Mutating a minibinder against a DUF3211 protein from Metallosphaera

A loop methionine, with its long, flexible, sulfur-containing side chain, marked the binding site on the target, a DUF3211 domain-containing protein from Metallosphaera. Phenylalanines and prolines added hydrophobic surface, while lysines and arginines supplied positive charge.

Target sequence: MERSITITTTYDKRSLISILSDPTFVLPRLFPPIKSVSRGENSFDGEGRFMTTKFHMHGTVIVRDDIVYGFYLSAGGSQGNGRLIFTFNNNEINLKLEYQGKMEKLSGLFFIDRWFSDFASKLNEEIKAEVIKRRL

Starting minibinder, 78 residues: MLEEILRLAREARRVRSFDPARSRRLLDEAGRLAARYDEENETDFKLGLEASRGVDIKLDPVIGVLERQLAKVIAAAQ

Structure prediction before any mutation:
Amino acid sequence: MERSITITTTYDKRSLISILSDPTFVLPRLFPPIKSVSRGENSFDGEGRFMTTKFHMHGTVIVRDDIVYGFYLSAGGSQGNGRLIFTFNNNEINLKLEYQGKMEKLSGLFFIDRWFSDFASKLNEEIKAEVIKRRL
Amino acid sequence: MLEEILRLAREARRVRSFDPARSRRLLDEAGRLAARYDEENETDFKLGLEASRGVDIKLDPVIGVLERQLAKVIAAAQ
């Protein structure tokens, strides 16, 4: 499964990378079923639930010219893995999700287009707040 | 409590095409009830109802899960 969306932005790449490489900012905003995120130096663990399903996400964030979240997802014996990729070109952010694994226990995946659209529509306002908060 | 949440969601589905404002109000009420259910049952039906609020998003997935959960509760009581 692949999904992508392009977001127009006026923020500089340094600020975008600083904010978008933070799993505690990105994951609950992009995926509302994720209820909490803890992070280490280059890793993260997310806990979530959606309707009757509880799940755990574990992954890493690698920052180069792009940002790559590599993750593993488990829910009730079903397992999957994927990547969440932010690419920056001029005044655009491209967000791409690649996912592989069983989907029957992951009913939230049916709402990905809605959650990507919601994330994209709010992103510039939320980045504005984070730039101020983080003094970027 | 599931019975009333399901009733509201089904009515919201029924009226969505010709009374979308009422459909949204019904889903908001269903969401408030679902928040109470979710707290006691470690579910998140509130989010499922919120995710289904858009007129272009089908209510059948969230209604189906509600129906299965209700059937499970009824079976466990017997």

All structures and binding outcomes described here were computed, not measured.

In the starting model, the target's Met51 lay against binder residues Thr43, Phe45, Val62 and Val65. A binder loop ran beside target residues Arg49 to Lys54, and the binder's third and fourth helices reached the target's Phe111 and Arg114. Each step mutated the parent, meaning the best binder design up to that point.

Step 1 combined Asp44Glu in the binder loop with Leu47Phe in helix 3, and was predicted to weaken binding greatly. In the parent, Asp44 formed a salt bridge with the target's Lys35 and a backbone hydrogen bond with its Met51, while Leu47 rested on target residues Pro32, Pro33 and Phe50. The variant could not be placed reliably on the target. Either larger side chain might have been responsible, and both were dropped.

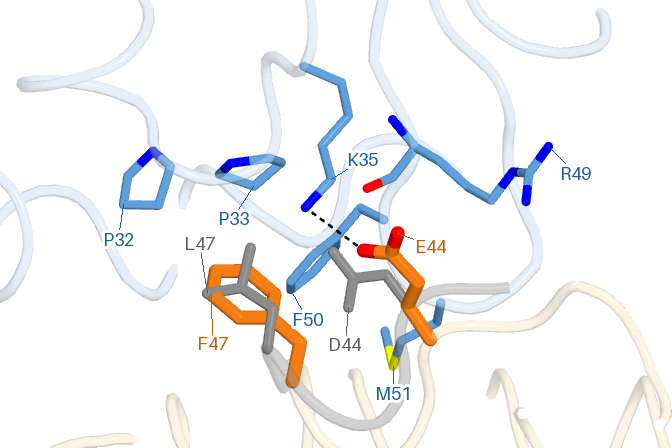
Asp44Glu and Leu47Phe, with old side chains in gray, new ones in orange, and target residues including Pro33, Lys35 and Phe50 in blue. The close-ups each come from a single predicted structure, whose polar contacts are dashed; the description keeps to bonds found in a majority of the models.

Step 2, Val62Thr in helix 4, left predicted binding about the same. Threonine resembles valine in size and branching, and it lay against the target's Met51 as valine had. The added hydroxyl seemed tolerable but brought no gain, so valine stayed.

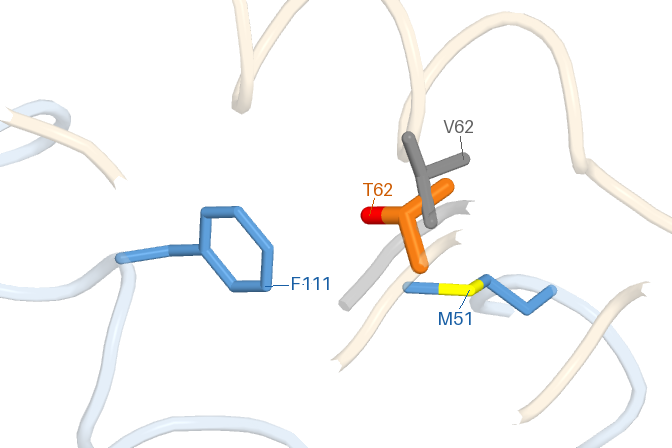
Val62Thr beside target residues Met51 and Phe111.

In step 3, Asp44Leu scored far below the parent. Leucine is close to aspartate in shape but has no charge to offer the target's Lys35, and the model found no dependable binding mode. Because this mutation came alone, it suggested that the carboxylate helped hold the binder loop in position.

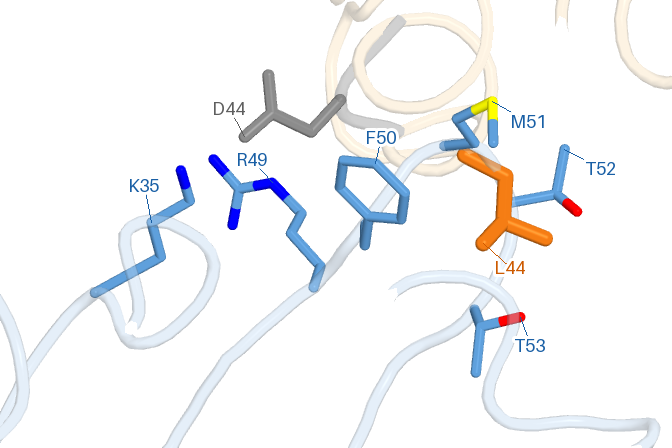
Asp44Leu laid onto the parent's pose, near target residues Lys35, Arg49 and Met51.

Step 4 introduced Glu50Val in helix 3, which was computed to be unfavorable. The glutamate had only grazed the target's Arg114, and valine made no lasting contact. The binder's Lys58 gained contact with target Phe110, but binder Ala51 lost its backbone hydrogen bond to Arg114. A nearby negative charge may have helped orient that arginine.

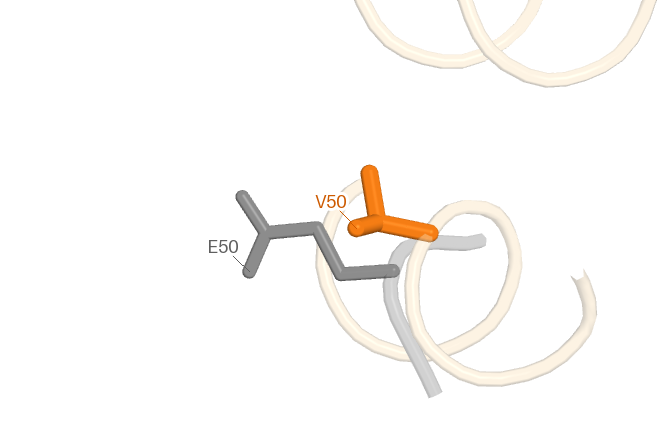
Glu50Val, with no target residue close enough to be drawn.

With Leu47Gln in step 5, the modelled interface deteriorated sharply. Leucine had covered the target's Pro32, Pro33 and Phe50, whereas the variant had no well-defined placement. Those rings offer little hydrogen bonding to a buried amide, which probably made glutamine a poor substitute.

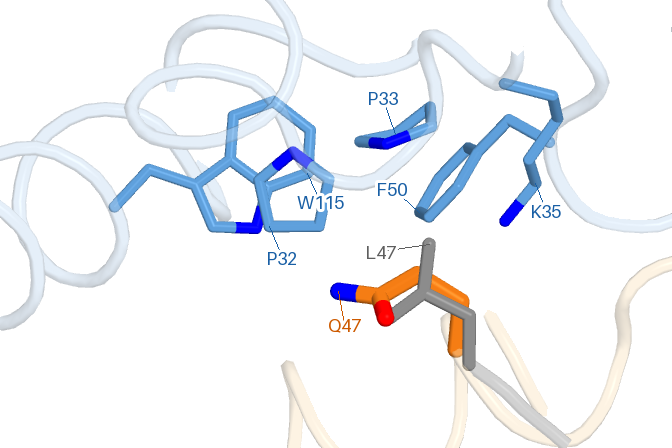
Leu47Gln among target residues Pro32, Pro33, Phe50 and Trp115.

Step 6, Ile57Pro in helix 4, was predicted to strengthen binding greatly. Isoleucine had leaned on the target's Phe111 and Arg114, and proline kept neither contact. Instead, the binder's Arg53 gained a backbone hydrogen bond to Arg114, and its Lys58 settled against Phe111. Proline restricts the backbone and often suits the start of a helix, so it may have helped by repositioning its neighbors. This variant became the parent.

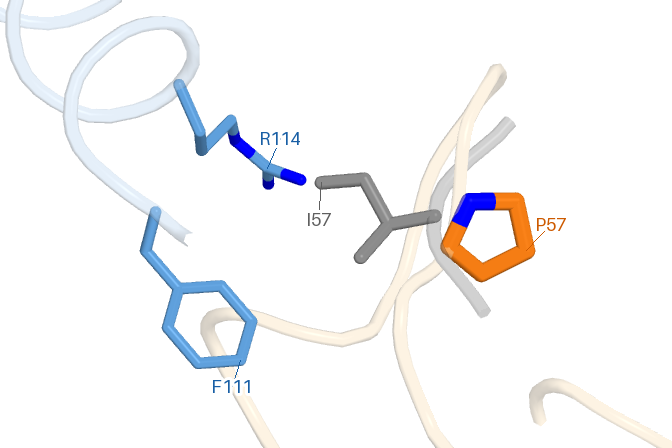
Ile57Pro with target residues Phe111 and Arg114.

Step 7 made Lys58Tyr in helix 4, and the variant was predicted to bind more weakly. Like lysine, tyrosine lay against the target's Phe110 and Phe111. It also hydrogen-bonded to the Phe110 backbone, and binder Leu47 reached target Trp115. These apparent gains did not explain the result, and lysine was retained.

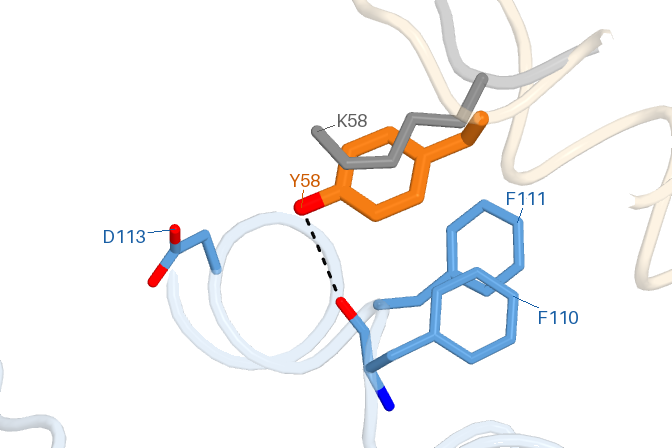
Lys58Tyr near target residues Phe110, Phe111 and Asp113.

Leu47Glu, in step 8, was computed to be highly unfavorable. No trustworthy complex emerged once leucine's contacts with the target's Pro32, Pro33 and Phe50 were given up. As with glutamine, the likely cost was stripping water from a polar group against a hydrophobic patch, even with the target's Lys35 nearby.

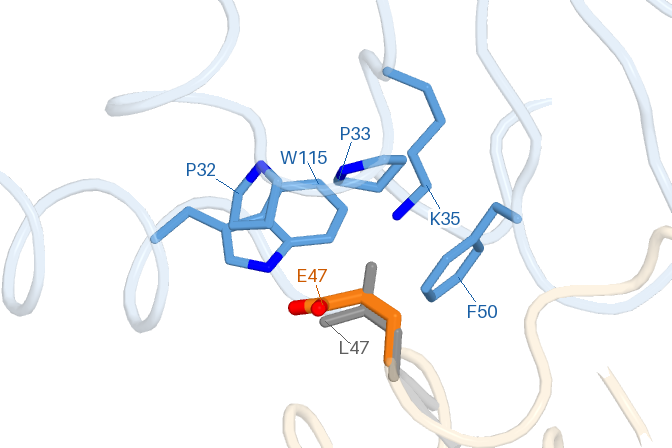
Leu47Glu with target residues Pro32, Pro33, Lys35 and Phe50.

Step 9 paired the loop mutations Thr43Met and Asp44Arg, and scored far below the parent. Threonine had touched the target's Met51 and Thr52, and aspartate had paired with its Lys35. The variant's position was too uncertain to assign contacts. Repulsion between arginine and Lys35 was a plausible cause, though the methionine's share could not be separated.

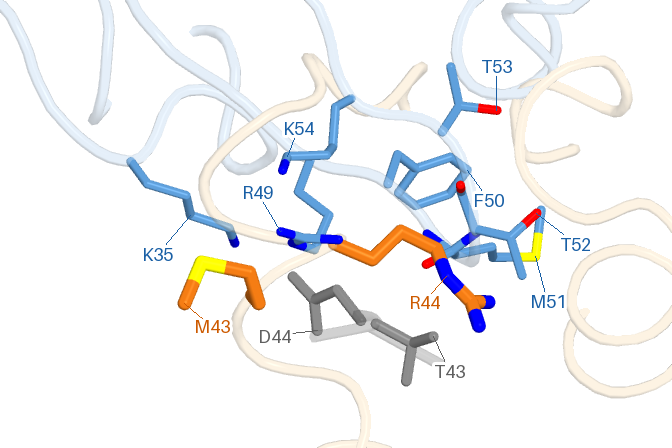
Thr43Met and Asp44Arg laid onto the parent's pose, near target residues Lys35, Met51 and Thr52.

In step 10, Ala51Val in helix 3 was predicted to weaken binding. Alanine had touched the target's Phe111, and valine reached its Phe50 and Trp115 as well, but binder Lys58 lost contact with Phe111. Valine's branched bulk may have wedged the surfaces apart, and it also suits a helix less well than alanine does.

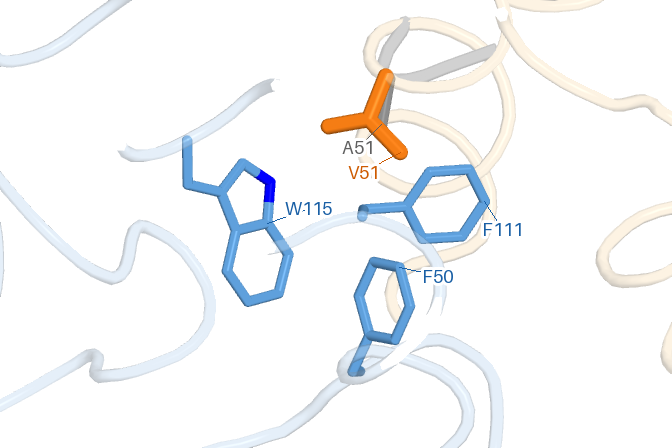
Ala51Val among target residues Phe50, Phe111 and Trp115.

Step 11 placed Glu42Leu in the binder loop, and the modelled interface deteriorated severely. In this parent the glutamate only brushed the target's Arg49 and Lys54, yet the variant could not be docked with confidence. Such light contacts did not account for so large a loss, although a greasy side chain may have suited this charged edge poorly.

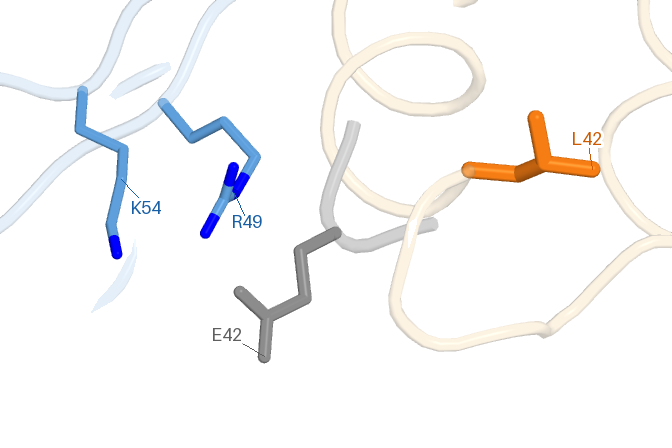
Glu42Leu laid onto the parent's pose, beside target residues Arg49 and Lys54.

Step 12 combined Phe18Tyr with the reversion Pro57Ile, and was predicted to bind much more weakly. Binder position 18, in a loop, made no stable target contact with either ring. Isoleucine regained the target's Phe111 and Arg114, while the binder lost the Arg53 hydrogen bond and the Lys58 contact with Phe111. This mirrored step 6, pointing to the removal of proline as the likely cause.

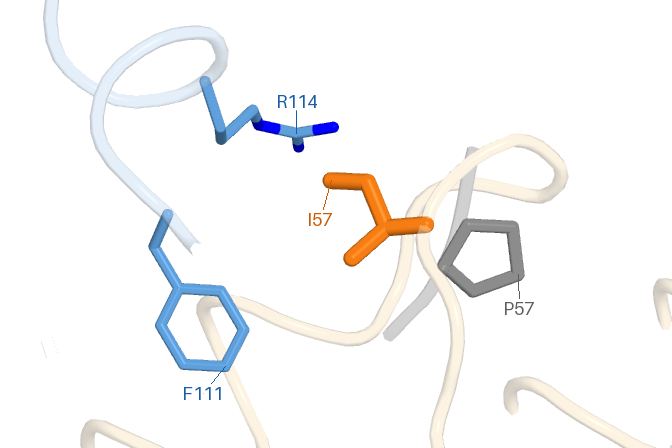
Pro57Ile with target residues Phe111 and Arg114.

In step 13, Pro61Phe in helix 4 was computed to be favorable. Proline had touched only the target's Phe110, whereas phenylalanine spanned its Met51, Lys105, Phe110 and Phe111. Binder Leu47 also gained contact with target Trp115. The ring probably filled hydrophobic space that proline had left open, and it may have eased the helix too. The mutation was carried forward.

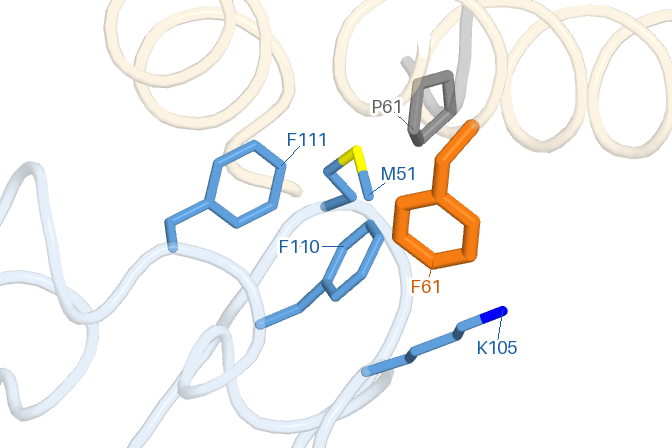
Pro61Phe among target residues Met51, Lys105, Phe110 and Phe111.

Step 14 brought Lys58Tyr together with Val62Ala, and the modelled interface improved. Tyrosine stayed against the target's Phe110 and Phe111, without the hydrogen bond that lysine had been making to the Phe110 backbone. Alanine still touched target Met51, although binder Thr43 no longer did, and binder Ala51 formed a backbone hydrogen bond to target Arg114. Since tyrosine alone had been unfavorable in step 7, the gain might have come from alanine, or from a better fit for tyrosine alongside Phe61 and Ala62. Both mutations entered the parent.

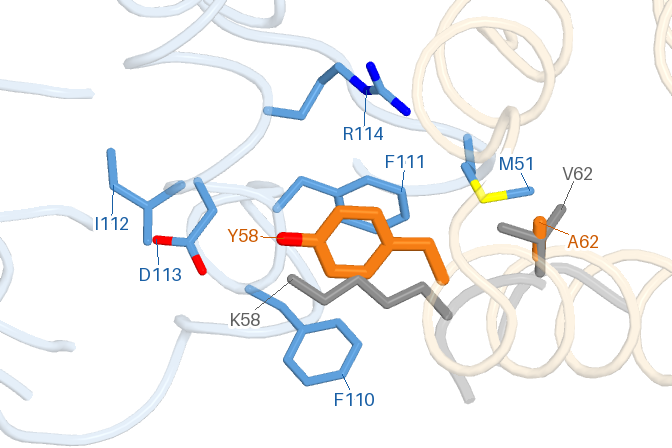
Lys58Tyr and Val62Ala with target residues Met51, Phe110, Phe111 and Arg114.

Asp44Trp and Phe45Tyr, made together in step 15, were predicted to weaken binding drastically. The first removed the salt bridge to the target's Lys35, and the second added a hydroxyl to the helix 3 ring that lay on target Met51 and Thr52. No reliable arrangement was found. The result agreed with the earlier losses at position 44 but said little about tyrosine itself.

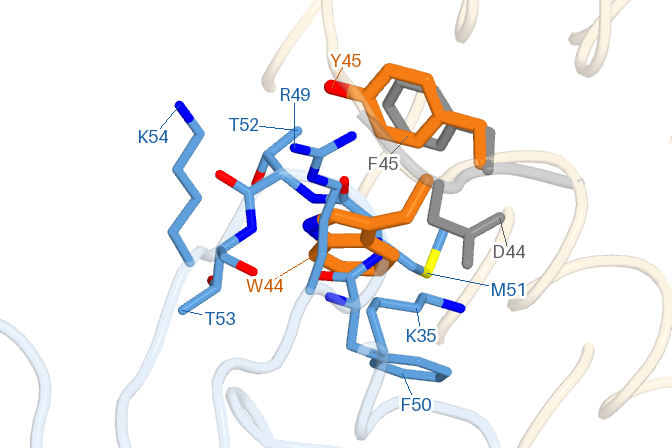
Asp44Trp and Phe45Tyr laid onto the parent's pose, near target residues Lys35, Met51 and Thr52.

Step 16, Ser52Asn in helix 3, scored far below the parent. Serine had scarcely reached the target's Phe111 and Arg114. Asparagine pressed against Phe111, while binder Phe61 lost that ring and binder Gln69 lost target Thr52. The larger polar side chain appeared to displace more useful packing by helix 4.

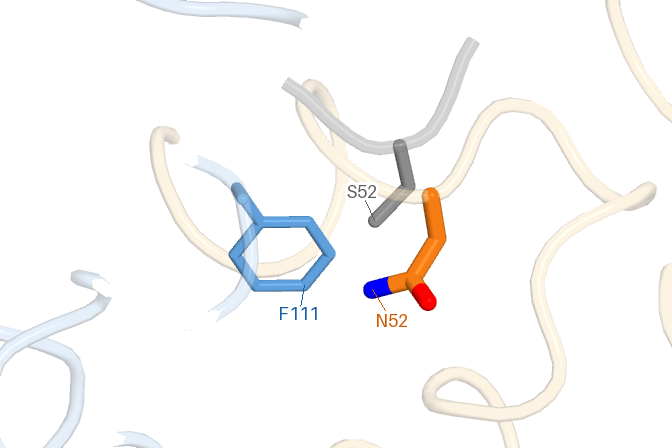
Ser52Asn beside target residue Phe111.

Step 17 joined Asp44Glu with Tyr58Ile, a pair computed to be strongly unfavorable. Glutamate preserved the salt bridge to target Lys35 and the backbone bond to target Met51, and isoleucine still met the target's Phe110 and Phe111. Binder Pro57 gained Phe110, but binder Leu47 and Ala51 both lost target Trp115, and binder Phe61 lost target Lys105. Either mutation could have shifted the binder, keeping local contacts at the expense of those farther away.

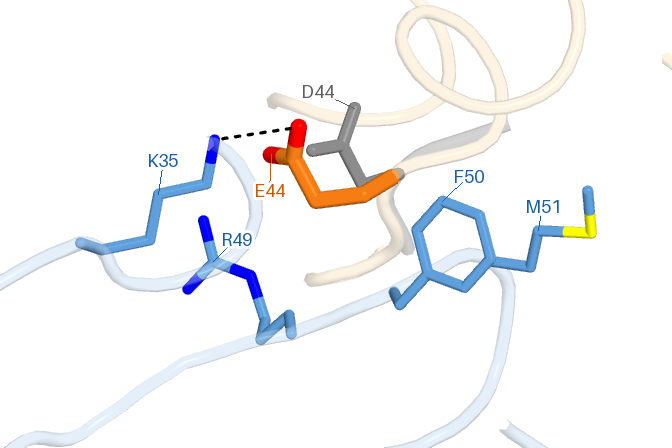
Asp44Glu with target residues Lys35, Arg49, Phe50 and Met51.

With Glu42Gly in step 18, predicted binding was essentially unchanged, and the parent was kept. Glutamate had formed a salt bridge with the target's Lys54 in this parent, while glycine only skimmed its Arg49 and Lys54. The bridge therefore seemed dispensable, and the loss in step 11 more likely came from adding leucine than from removing the charge.

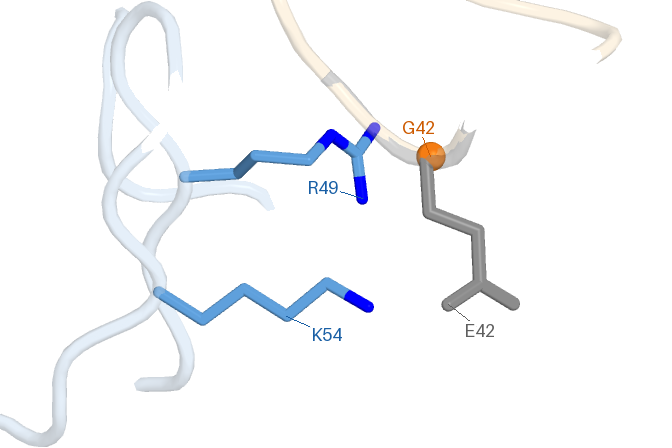
Glu42Gly beside target residues Arg49 and Lys54.

Step 19 made Gly48Phe in helix 3, and the variant was predicted to bind far more weakly. Glycine had sat just within reach of the target's Phe50, Met51 and Phe111. The new ring contacted Phe50 and Met51, and binder Asp44 packed against target Lys35, but binder Leu47 lost Phe50 and binder Phe61 lost target Lys105. There was probably too little room for a ring, and glycine stayed.

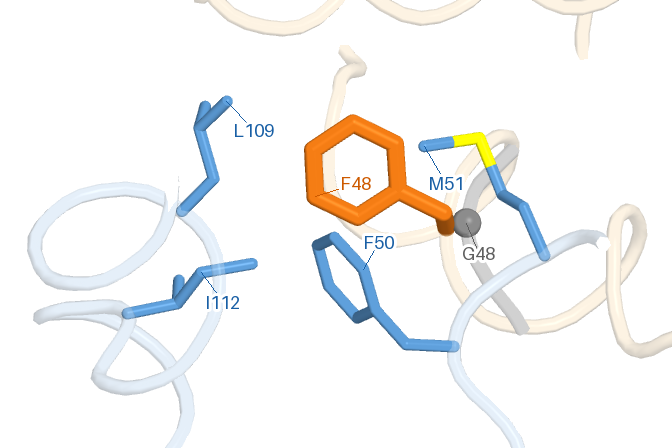
Gly48Phe among target residues Phe50, Met51, Leu109 and Ile112.

The best design overall came from step 14 and carried Ile57Pro, Lys58Tyr, Pro61Phe and Val62Ala. It was predicted to bind much more tightly than the starting design, with a confidently modelled interface.

Final sequence: MLEEILRLAREARRVRSFDPARSRRLLDEAGRLAARYDEENETDFKLGLEASRGVDPYLDFAIGVLERQLAKVIAAAQ

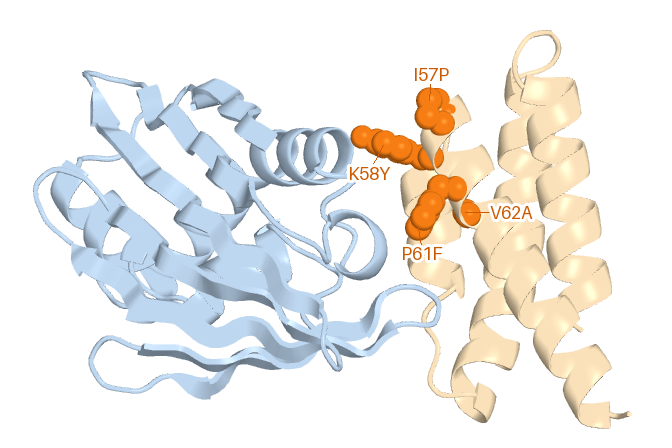
The final complex, with the target in pale blue, the binder in pale orange, and side chains that differ from the start as orange spheres.

Taken together, the predictions favored a binder with a polar anchor beside a broad hydrophobic face. The anchor was Asp44, paired with the target's Lys35 and bonded to the backbone of its Met51. Every variant that replaced it fared much worse, even with glutamate, though only leucine was tested alone. The hydrophobic face called for leucine at binder position 47, over the target's prolines and Phe50, and phenylalanine at 61, bridging the target's Met51, Phe110 and Phe111. Binder Phe45 and Val65 also enclosed the methionine, and Tyr58 with Ala62 was favored as a pair once Phe61 was present.

The predictions also favored proline at binder position 57, apparently for its backbone shape, and small residues at 48, 51 and 52, where added bulk gained local contacts but cost others. Besides crowding those positions, the changes to avoid were polar side chains at 47, leucine at 42 and valine at 50, the last two despite the light contact those positions had with the target.